A nanobody against the response regulator DivK

The surface we followed on DivK, a polar-differentiation response regulator from Sphingobacterium, consisted of an exposed strand and the helices on either side. It offered a binder backbone groups to pair with, hydrophobic patches and scattered charges.

The target: MNKKIFICEDNIHVLNAIMDVLSVTGAELIAELDSTRALERMLTIRPDVLICDIEMPIVSGSELIRLIRKSEILNNVFVLGISASHNGKEASMLAGANAFIEKPFDICDFMAALPF

The starting nanobody: QVQLVESGGGLVQTGGSLRLSCAASGRTSILNLMGWFRQAPGKEREFVSSINLNSGSTFYANSVKGRFTISRDNAKNTVYLQMNSLKAEDTAVYYCAADISRITTVDDPDYWYYWGQGTQVTVSS

The two are predicted to dock like this:
């Protein structure tokens, strides 16, 4: 009912596609195109789920995941890593992601990866 | 980057009307949500009204419902707040806000990332 999903993805078209898929959940879908703003926003919003693209400029998704795992407030957030490459899976899981989906993704596989 | 600039504030007598404007510039095509918050001296910023830029759906705080109307231009770059039947309690700095998120909890300012500088509205008896 009041699930908050924070989606960090620098490609607006991919971001909108993710939000379209998630629209059926009824969750609050908080979107962020700029990974450098993500941590500060998450500390305030305190989302239940982070969906995080790995290949982002300046602050990579794996770096962002490591930062939230060090946070007293955010260390238990469920993290779904997303990447166009299989190498992104290893990076995201080592950083502390709970699950990983390779782009392009199947809607069913995407939904099955989430903790709902 | 998105910038928001409010205008239309001023001094008005009780029972009067004002129309606020908020012009968005920059990457405005990414915006899904625009709205208005206000802050009276010594009080927390409170929600006034919002509009979904894609569906046109509107939402109002109970304190302004029936008196205030939010609308937008066809280009979706400017939103307006028509304030009628103004009361002393409406005196505040009015802030425009915008975001790309898809949320139903629009009354929480923490969910809104882009903010204007504010415009003063003063309602005198």
């Amino acid at each position: 009912m009041n699930k908050k999903i924070f989606i960090c993805e620098d490609n607006i078209h991919v971001l909108n596609a993710i939000m379209d898929v998630l629209s059926v959940t009824g969750a609050e879908l908080i979107a962020e195109l700029d990974s450098t703003r993500a941590l500060e926003r998450m500390l305030t919003i305190r989302p239940d789920v982070l969906i995080c693209d790995i290949e982002m400029p300046i602050v990579s998704g794996s770096e962002l995941i490591r930062l939230i795992r060090k946070s007293e407030i955010l260390n238990n957030v469920f993290v779904l890593g997303i990447s166009a490459s299989h190498n992104g899976k290893e990076a995201s899981m080592l950083a502390g992601a709970n699950a990983f989906i390779e782009k392009p993704f199947d809607i069913c596989d995407f939904m099955a990866a989430l903790p709902f | 980057q998105v910038q928001l600039v409010e205008s239309g504030g001023g001094l008005v007598q009780t029972g009067g009307s004002l129309r606020l404007s908020c012009a968005a510039s920059g990457r405005t095509s990414i915006l899904n949500l625009m709205g208005w918050f206000r802050q009276a001296p010594g009080k927390e910023r409170e929600f006034v009204s919002s509009i979904n830029l894609n569906s046109g759906s509107t939402f109002y705080a109970n304190s302004v419902k029936g008196r205030f109307t939010i609308s937008r231009d066809n280009a979706k770059n400017t939103v307006y707040l028509q304030m009628n039947s103004l009361k002393a309690e409406d005196t505040a700095v009015y802030y425009c806000a915008a975001d790309i998120s898809r949320i139903t909890t629009v009354d929480d300012p923490d969910y809104w990332y882009y903010w204007g500088q504010g415009t003063q509205v003063t309602v005198s008896s």

Residues were numbered sequentially along each chain, not by an antibody scheme. Nothing was measured in a lab: every structure and every effect came from computer prediction.

At the start, CDR3 did most of the touching. Along the target's strand, binder S101 hydrogen-bonded to the backbone of A31, R102 paired backbone to backbone with L29, and T104 and T105 hydrogen-bonded to E28. R102 also reached target N16, M19 and D20 in one helix. In the other, target R41 formed a salt bridge with binder D99, and target R37 met binder Y113. Each design was built on, and compared with, the best so far, which we called the working design.

Design 1. I103N was strongly disfavored by the calculation. In CDR3, the isoleucine had rested against target E28; with asparagine, the nanobody could not be placed reliably. Asparagine was a poor nonpolar surface and may also have disturbed the loop, but that was only an inference.

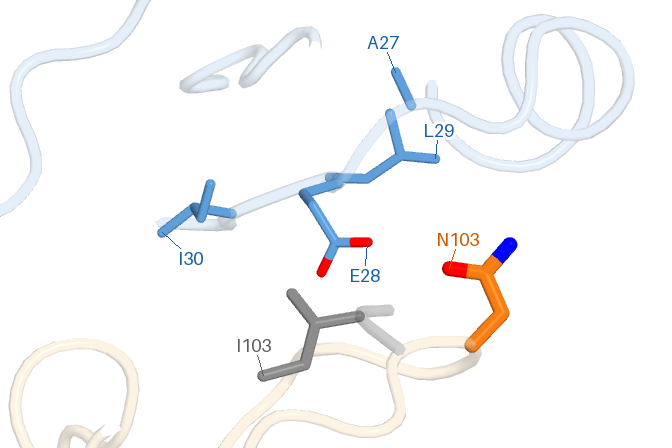
I103N, laid onto the earlier pose near target E28, L29 and I30, with the old side chain gray, the new one orange and target residues blue. Here and below, any dashes link polar atoms that lie close in one sampled model; the text goes by what most predictions agree on, which may be fewer bonds.

Design 2. I103G+T104R+D110H left predicted stability about the same. Binder G103 paired with the backbone of target L29 in place of R102, R104 gave up the threonine's bonds to target E28, and H110 still lay against target T44. Binder S101 switched from target A31 to L29, R102 let go of target N16, and binder Y111 and Y113 found target E28 and E32. Gains apparently offset losses, and we kept the starting design.

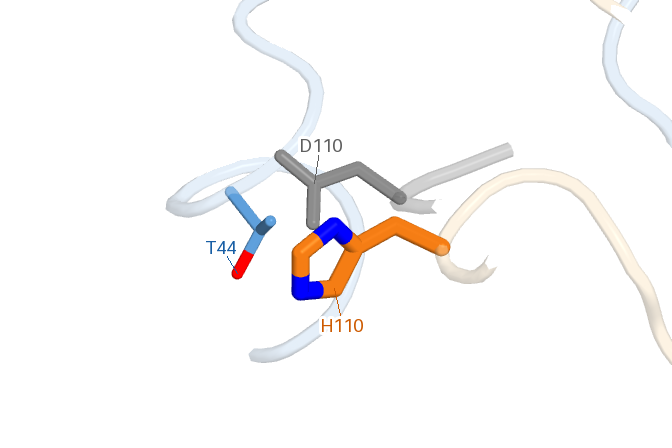
The D110H edit beside target T44.

Design 3. T105S+D108N+Y111F was predicted to stabilize the complex greatly, and became the working design. Binder S105 kept the hydrogen bonds to target E28, and position 108 made no lasting contact before or after. Binder Y111 had only grazed the target, whereas F111 settled against target K4, E28, I30 and I45. Shedding the hydroxyl plausibly suited those isoleucines, though no edit was tested alone.

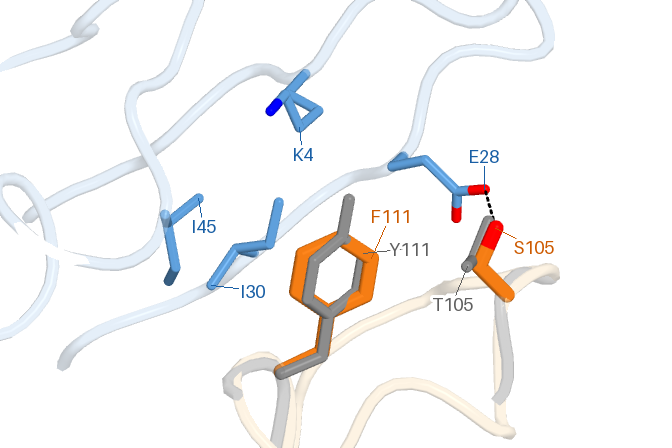
Y111F and T105S with target K4, E28, I30 and I45.

Design 4. The calculation disfavored S55G+S105T+F111Y. Position 55, in CDR2, stayed clear of the target, and T105 bonded to target E28 just as serine had. The restored Y111 kept only target I45 among the phenylalanine's partners. That again suggested a preference for the wholly nonpolar ring, without isolating it.

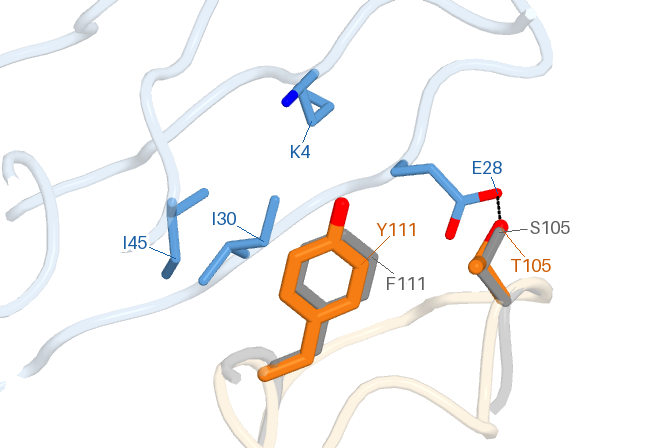
F111Y and S105T with target K4, E28, I30 and I45.

Design 5. I103F was favored by the calculation and carried forward. Like isoleucine, phenylalanine leaned on target E28, perhaps covering the glutamate's carbon chain more fully. Further along the loop, the backbone of binder F111 gained a hydrogen bond to target R41, so the benefit may have come partly from how CDR3 sat as a whole.

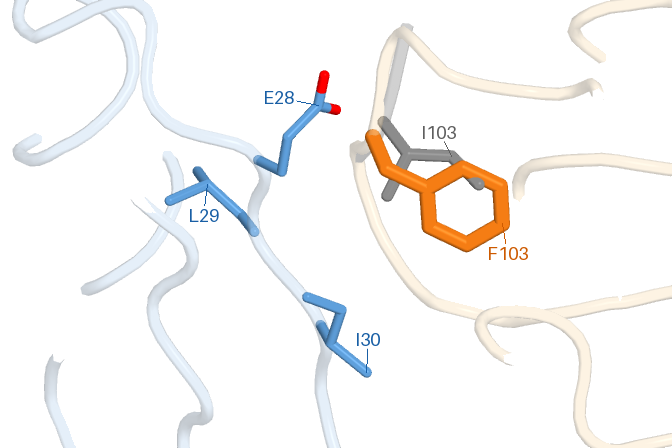
I103F beside target E28, L29 and I30.

Design 6. R102Y+S105D was predicted to destabilize the complex severely, leaving no dependable binding geometry. Binder R102 had formed a salt bridge with target D20, hydrogen-bonded to N16 and lain across M19 and L29. Tyrosine could not supply that charge, and D105 put an acid where serine had bonded to the acidic target E28. Either edit could have been responsible.

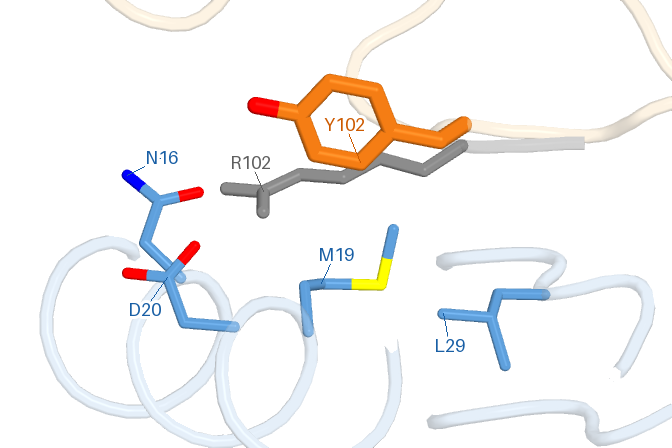
R102Y among target N16, M19, D20 and L29.

Design 7. R102S+D110T was also heavily disfavored, and the model found no convincing placement. Serine lacked both the arginine's reach across target M19 and its charge for target D20. Binder D110 had merely rested on target T44, making position 102 the likelier culprit.

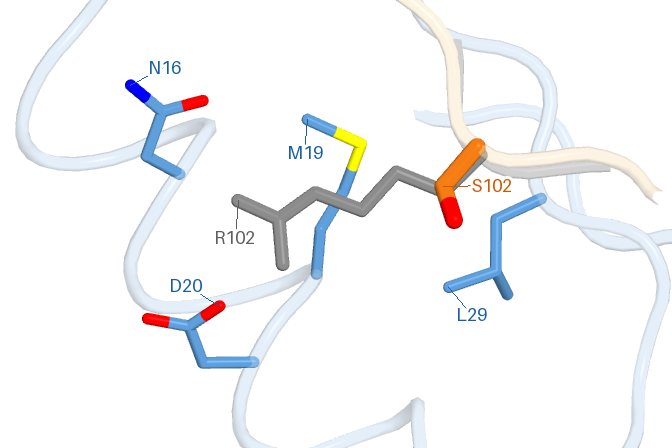
R102S among target N16, M19, D20 and L29.

Design 8. D110E made no appreciable difference to the prediction and was not kept. The longer acid touched target T44 as aspartate had. Together with the histidine in design 2, this suggested a tolerant position.

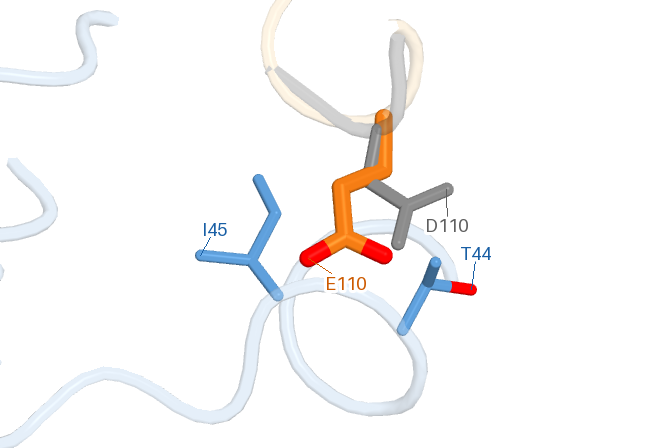
D110E next to target T44 and I45.

Design 9. With S101V, the calculation predicted a large destabilization and could not settle on a pose. The serine had sat against target I30 and hydrogen-bonded to the backbone of target A31. Valine offered no hydroxyl for that bond and brought a branched side chain up against the strand.

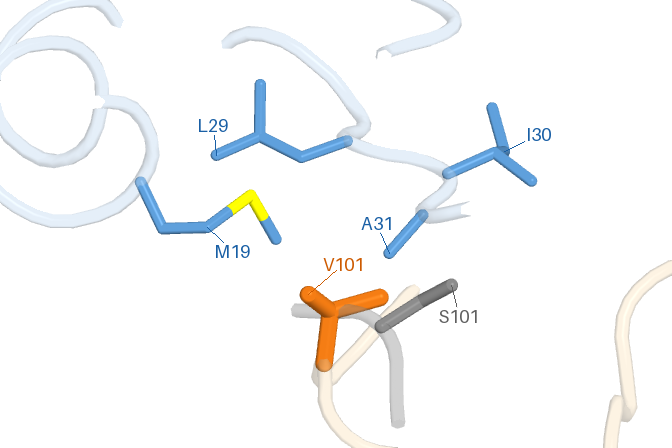
S101V near target M19, L29, I30 and A31.

Design 10. S101D+D110T+F111Q was strongly disfavored, again without a trustworthy arrangement of the chains. Aspartate replaced the serine hydroxyl with a negative charge near the target's strand, while glutamine removed the ring that had covered target I30 and I45. T110 altered the contact point with target T44. We could not divide the blame.

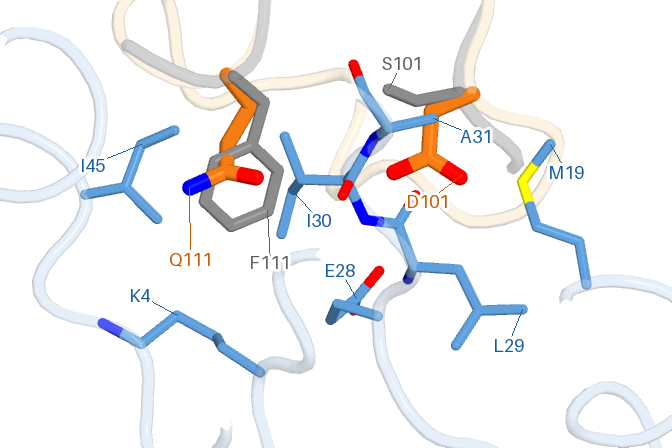
F111Q and S101D, laid onto the earlier pose, with target K4, E28, L29, I30, A31 and I45.

Design 11. The calculation was essentially indifferent to S29D. Neither serine nor aspartate at this CDR1 position held a contact with the target, so the new charge had no evident partner. The working design stayed as it was.

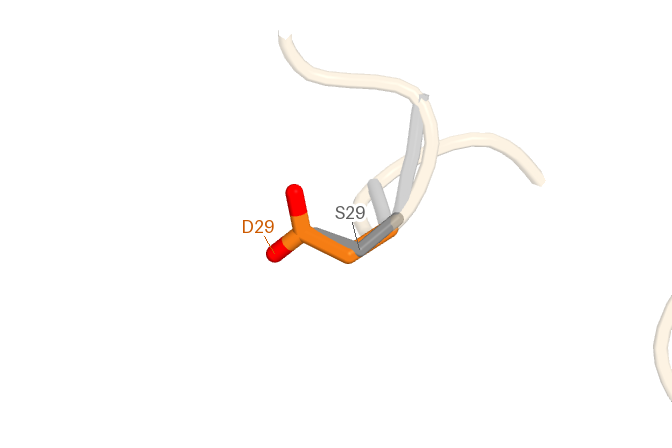
S29D, with no target residue close enough to be drawn.

Design 12. R102F, on its own, was predicted to destabilize the complex sharply, and no reliable pose emerged. A ring might have covered target M19 and L29, but it could neither pair with D20 nor hydrogen-bond to N16. Along with the tyrosine and serine variants, this pointed to a need for arginine's long chain and charged tip.

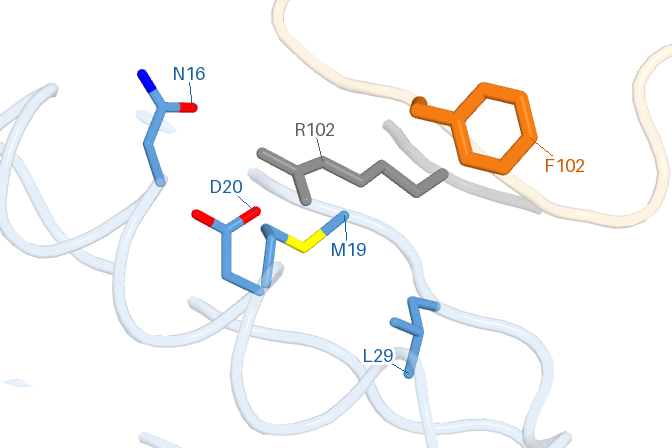
R102F among target N16, M19, D20 and L29.

Design 13. The calculation heavily disfavored S101Y and left the nanobody's position uncertain. Tyrosine had a hydroxyl, but at the far end of a large ring. It presumably could not fit beside target I30 and reach the backbone of target A31 as serine had.

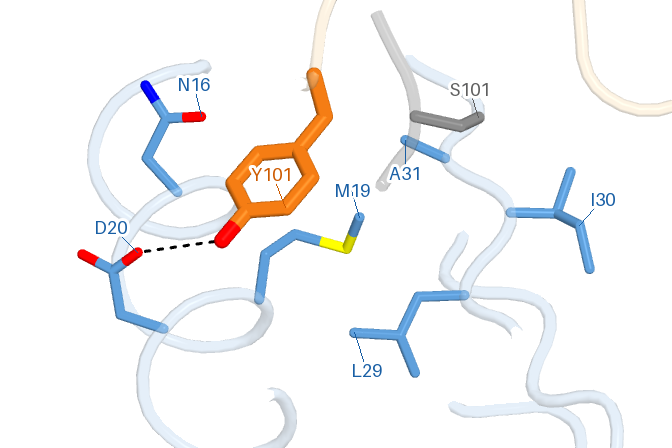
S101Y near target M19, L29, I30 and A31.

Design 14. S29D+Y114N was predicted to stabilize the complex, and both edits entered the working design. Binder D29 still made no steady contact. In CDR3, Y114 had just brushed target R37, and N114 lost even that. Since S29D alone had been neutral, the gain seemed to need Y114N, by itself or in combination, but the contacts did not explain it.

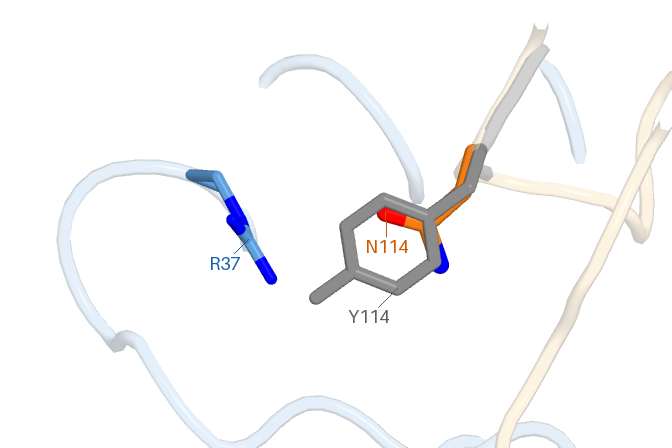
Y114N near target R37.

Design 15. S101V, tried on the updated working design, was strongly disfavored once more. This time a pose emerged, with valine against target M19, L29, I30 and A31 but without the serine's hydrogen bond. Binder R102 lost target M19 and its backbone pairing with L29, and binder D99 lost its salt bridge to target R41. New contacts from binder I30, F103 and Y113 did not compensate. The extra bulk appeared to have shifted the loop.

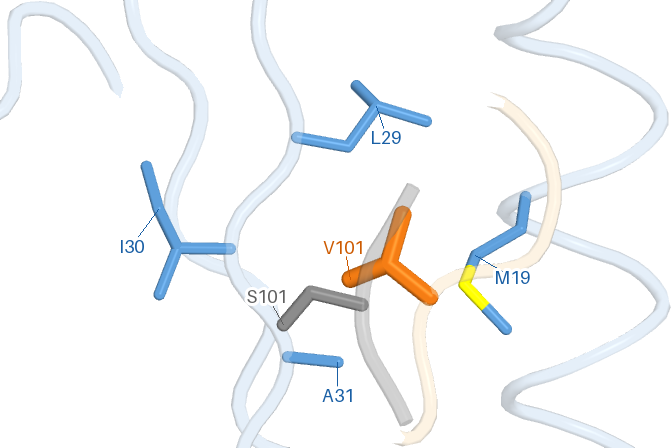
S101V with target M19, L29, I30 and A31.

Design 16. A large destabilization was predicted for I100F+T104S. Binder F100 kept the isoleucine's contacts with target A31 and L33 and added L15, while S104 preserved the hydrogen bonds to target E28. These contacts did not account for the loss. The ring may have been too bulky, or the loop may have missed threonine's methyl group.

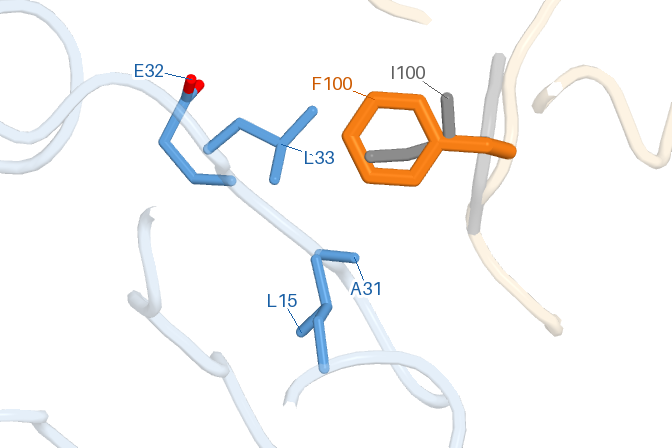
I100F among target L15, A31, E32 and L33.

Design 17. D99A+S101N was disfavored by a wide margin. Alanine removed the salt bridge to target R41. Binder N101 touched target M19 and bonded to the backbone of L29 instead of A31. Its neighbor R102 lost target N16, M19 and D20, while binder Y113 picked up target E32. Asparagine may have crowded out the arginine, though the missing acid could also have mattered.

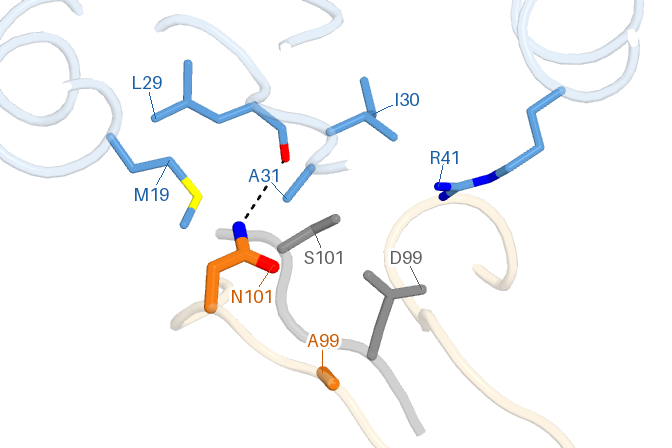
S101N and D99A with target M19, L29, I30, A31 and R41.

Design 18. I30V+Y113W was predicted to destabilize the complex. In CDR1, binder V30 kept target I12 and added L33. Binder W113 gave up the tyrosine's packing on target R37 and R41, turning to E32 and L33 while keeping a backbone hydrogen bond to R37. The salt bridge from binder D99 to target R41 also disappeared. The larger ring may have unsettled that corner, but the edits were not separated.

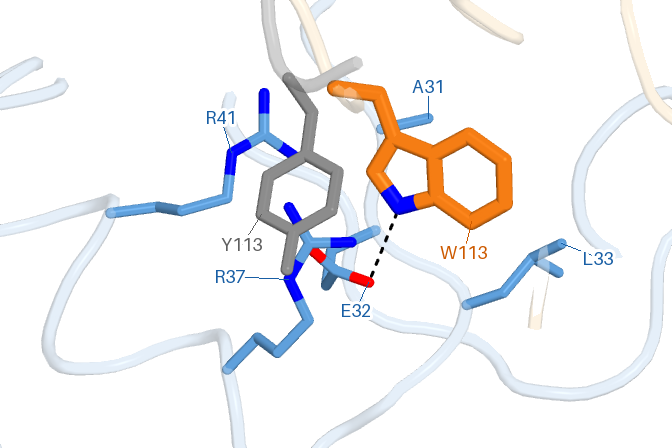
Y113W among target A31, E32, L33, R37 and R41.

The best overall was design 14, which carried S29D+I103F+T105S+D108N+Y111F+Y114N. The calculation favored it greatly over the start and modelled its interface with confidence.

Its sequence: QVQLVESGGGLVQTGGSLRLSCAASGRTDILNLMGWFRQAPGKEREFVSSINLNSGSTFYANSVKGRFTISRDNAKNTVYLQMNSLKAEDTAVYYCAADISRFTSVDNPDFWYNWGQGTQVTVSS

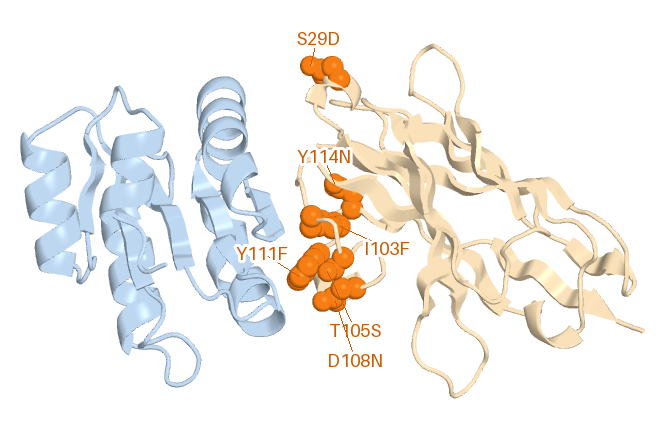
The whole final complex, with the target pale blue, the binder pale orange and the side chains that differ from the start as orange spheres.

What the predictions favored on this target was a CDR3 fitted closely along the strand from E28 to A31. The clearest preferences were a small serine at binder position 101, bonding to the target backbone, and arginine at 102, reaching over target M19 to N16 and D20. Every design that replaced either was strongly disfavored.

Around that core, the favored designs had isoleucine at binder 100 against target A31 and L33, and small hydroxyl side chains at 104 and 105 for target E28, although design 2 managed without one at 104. Phenylalanine was preferred at 103 and, on less direct evidence, at 111, over target I30 and I45. Binder D99 and Y113 held the target's helical arginines, while binder 110 tolerated some variation.

The things to avoid were added bulk at binder 101, loss of the arginine at 102 and asparagine at 103. Larger rings at 100 and 113 and loss of the acid at 99 were also suspect, though tested only alongside other edits. Extra contacts were no guarantee of a predicted gain, especially when they came at the cost of existing hydrogen bonds and salt bridges.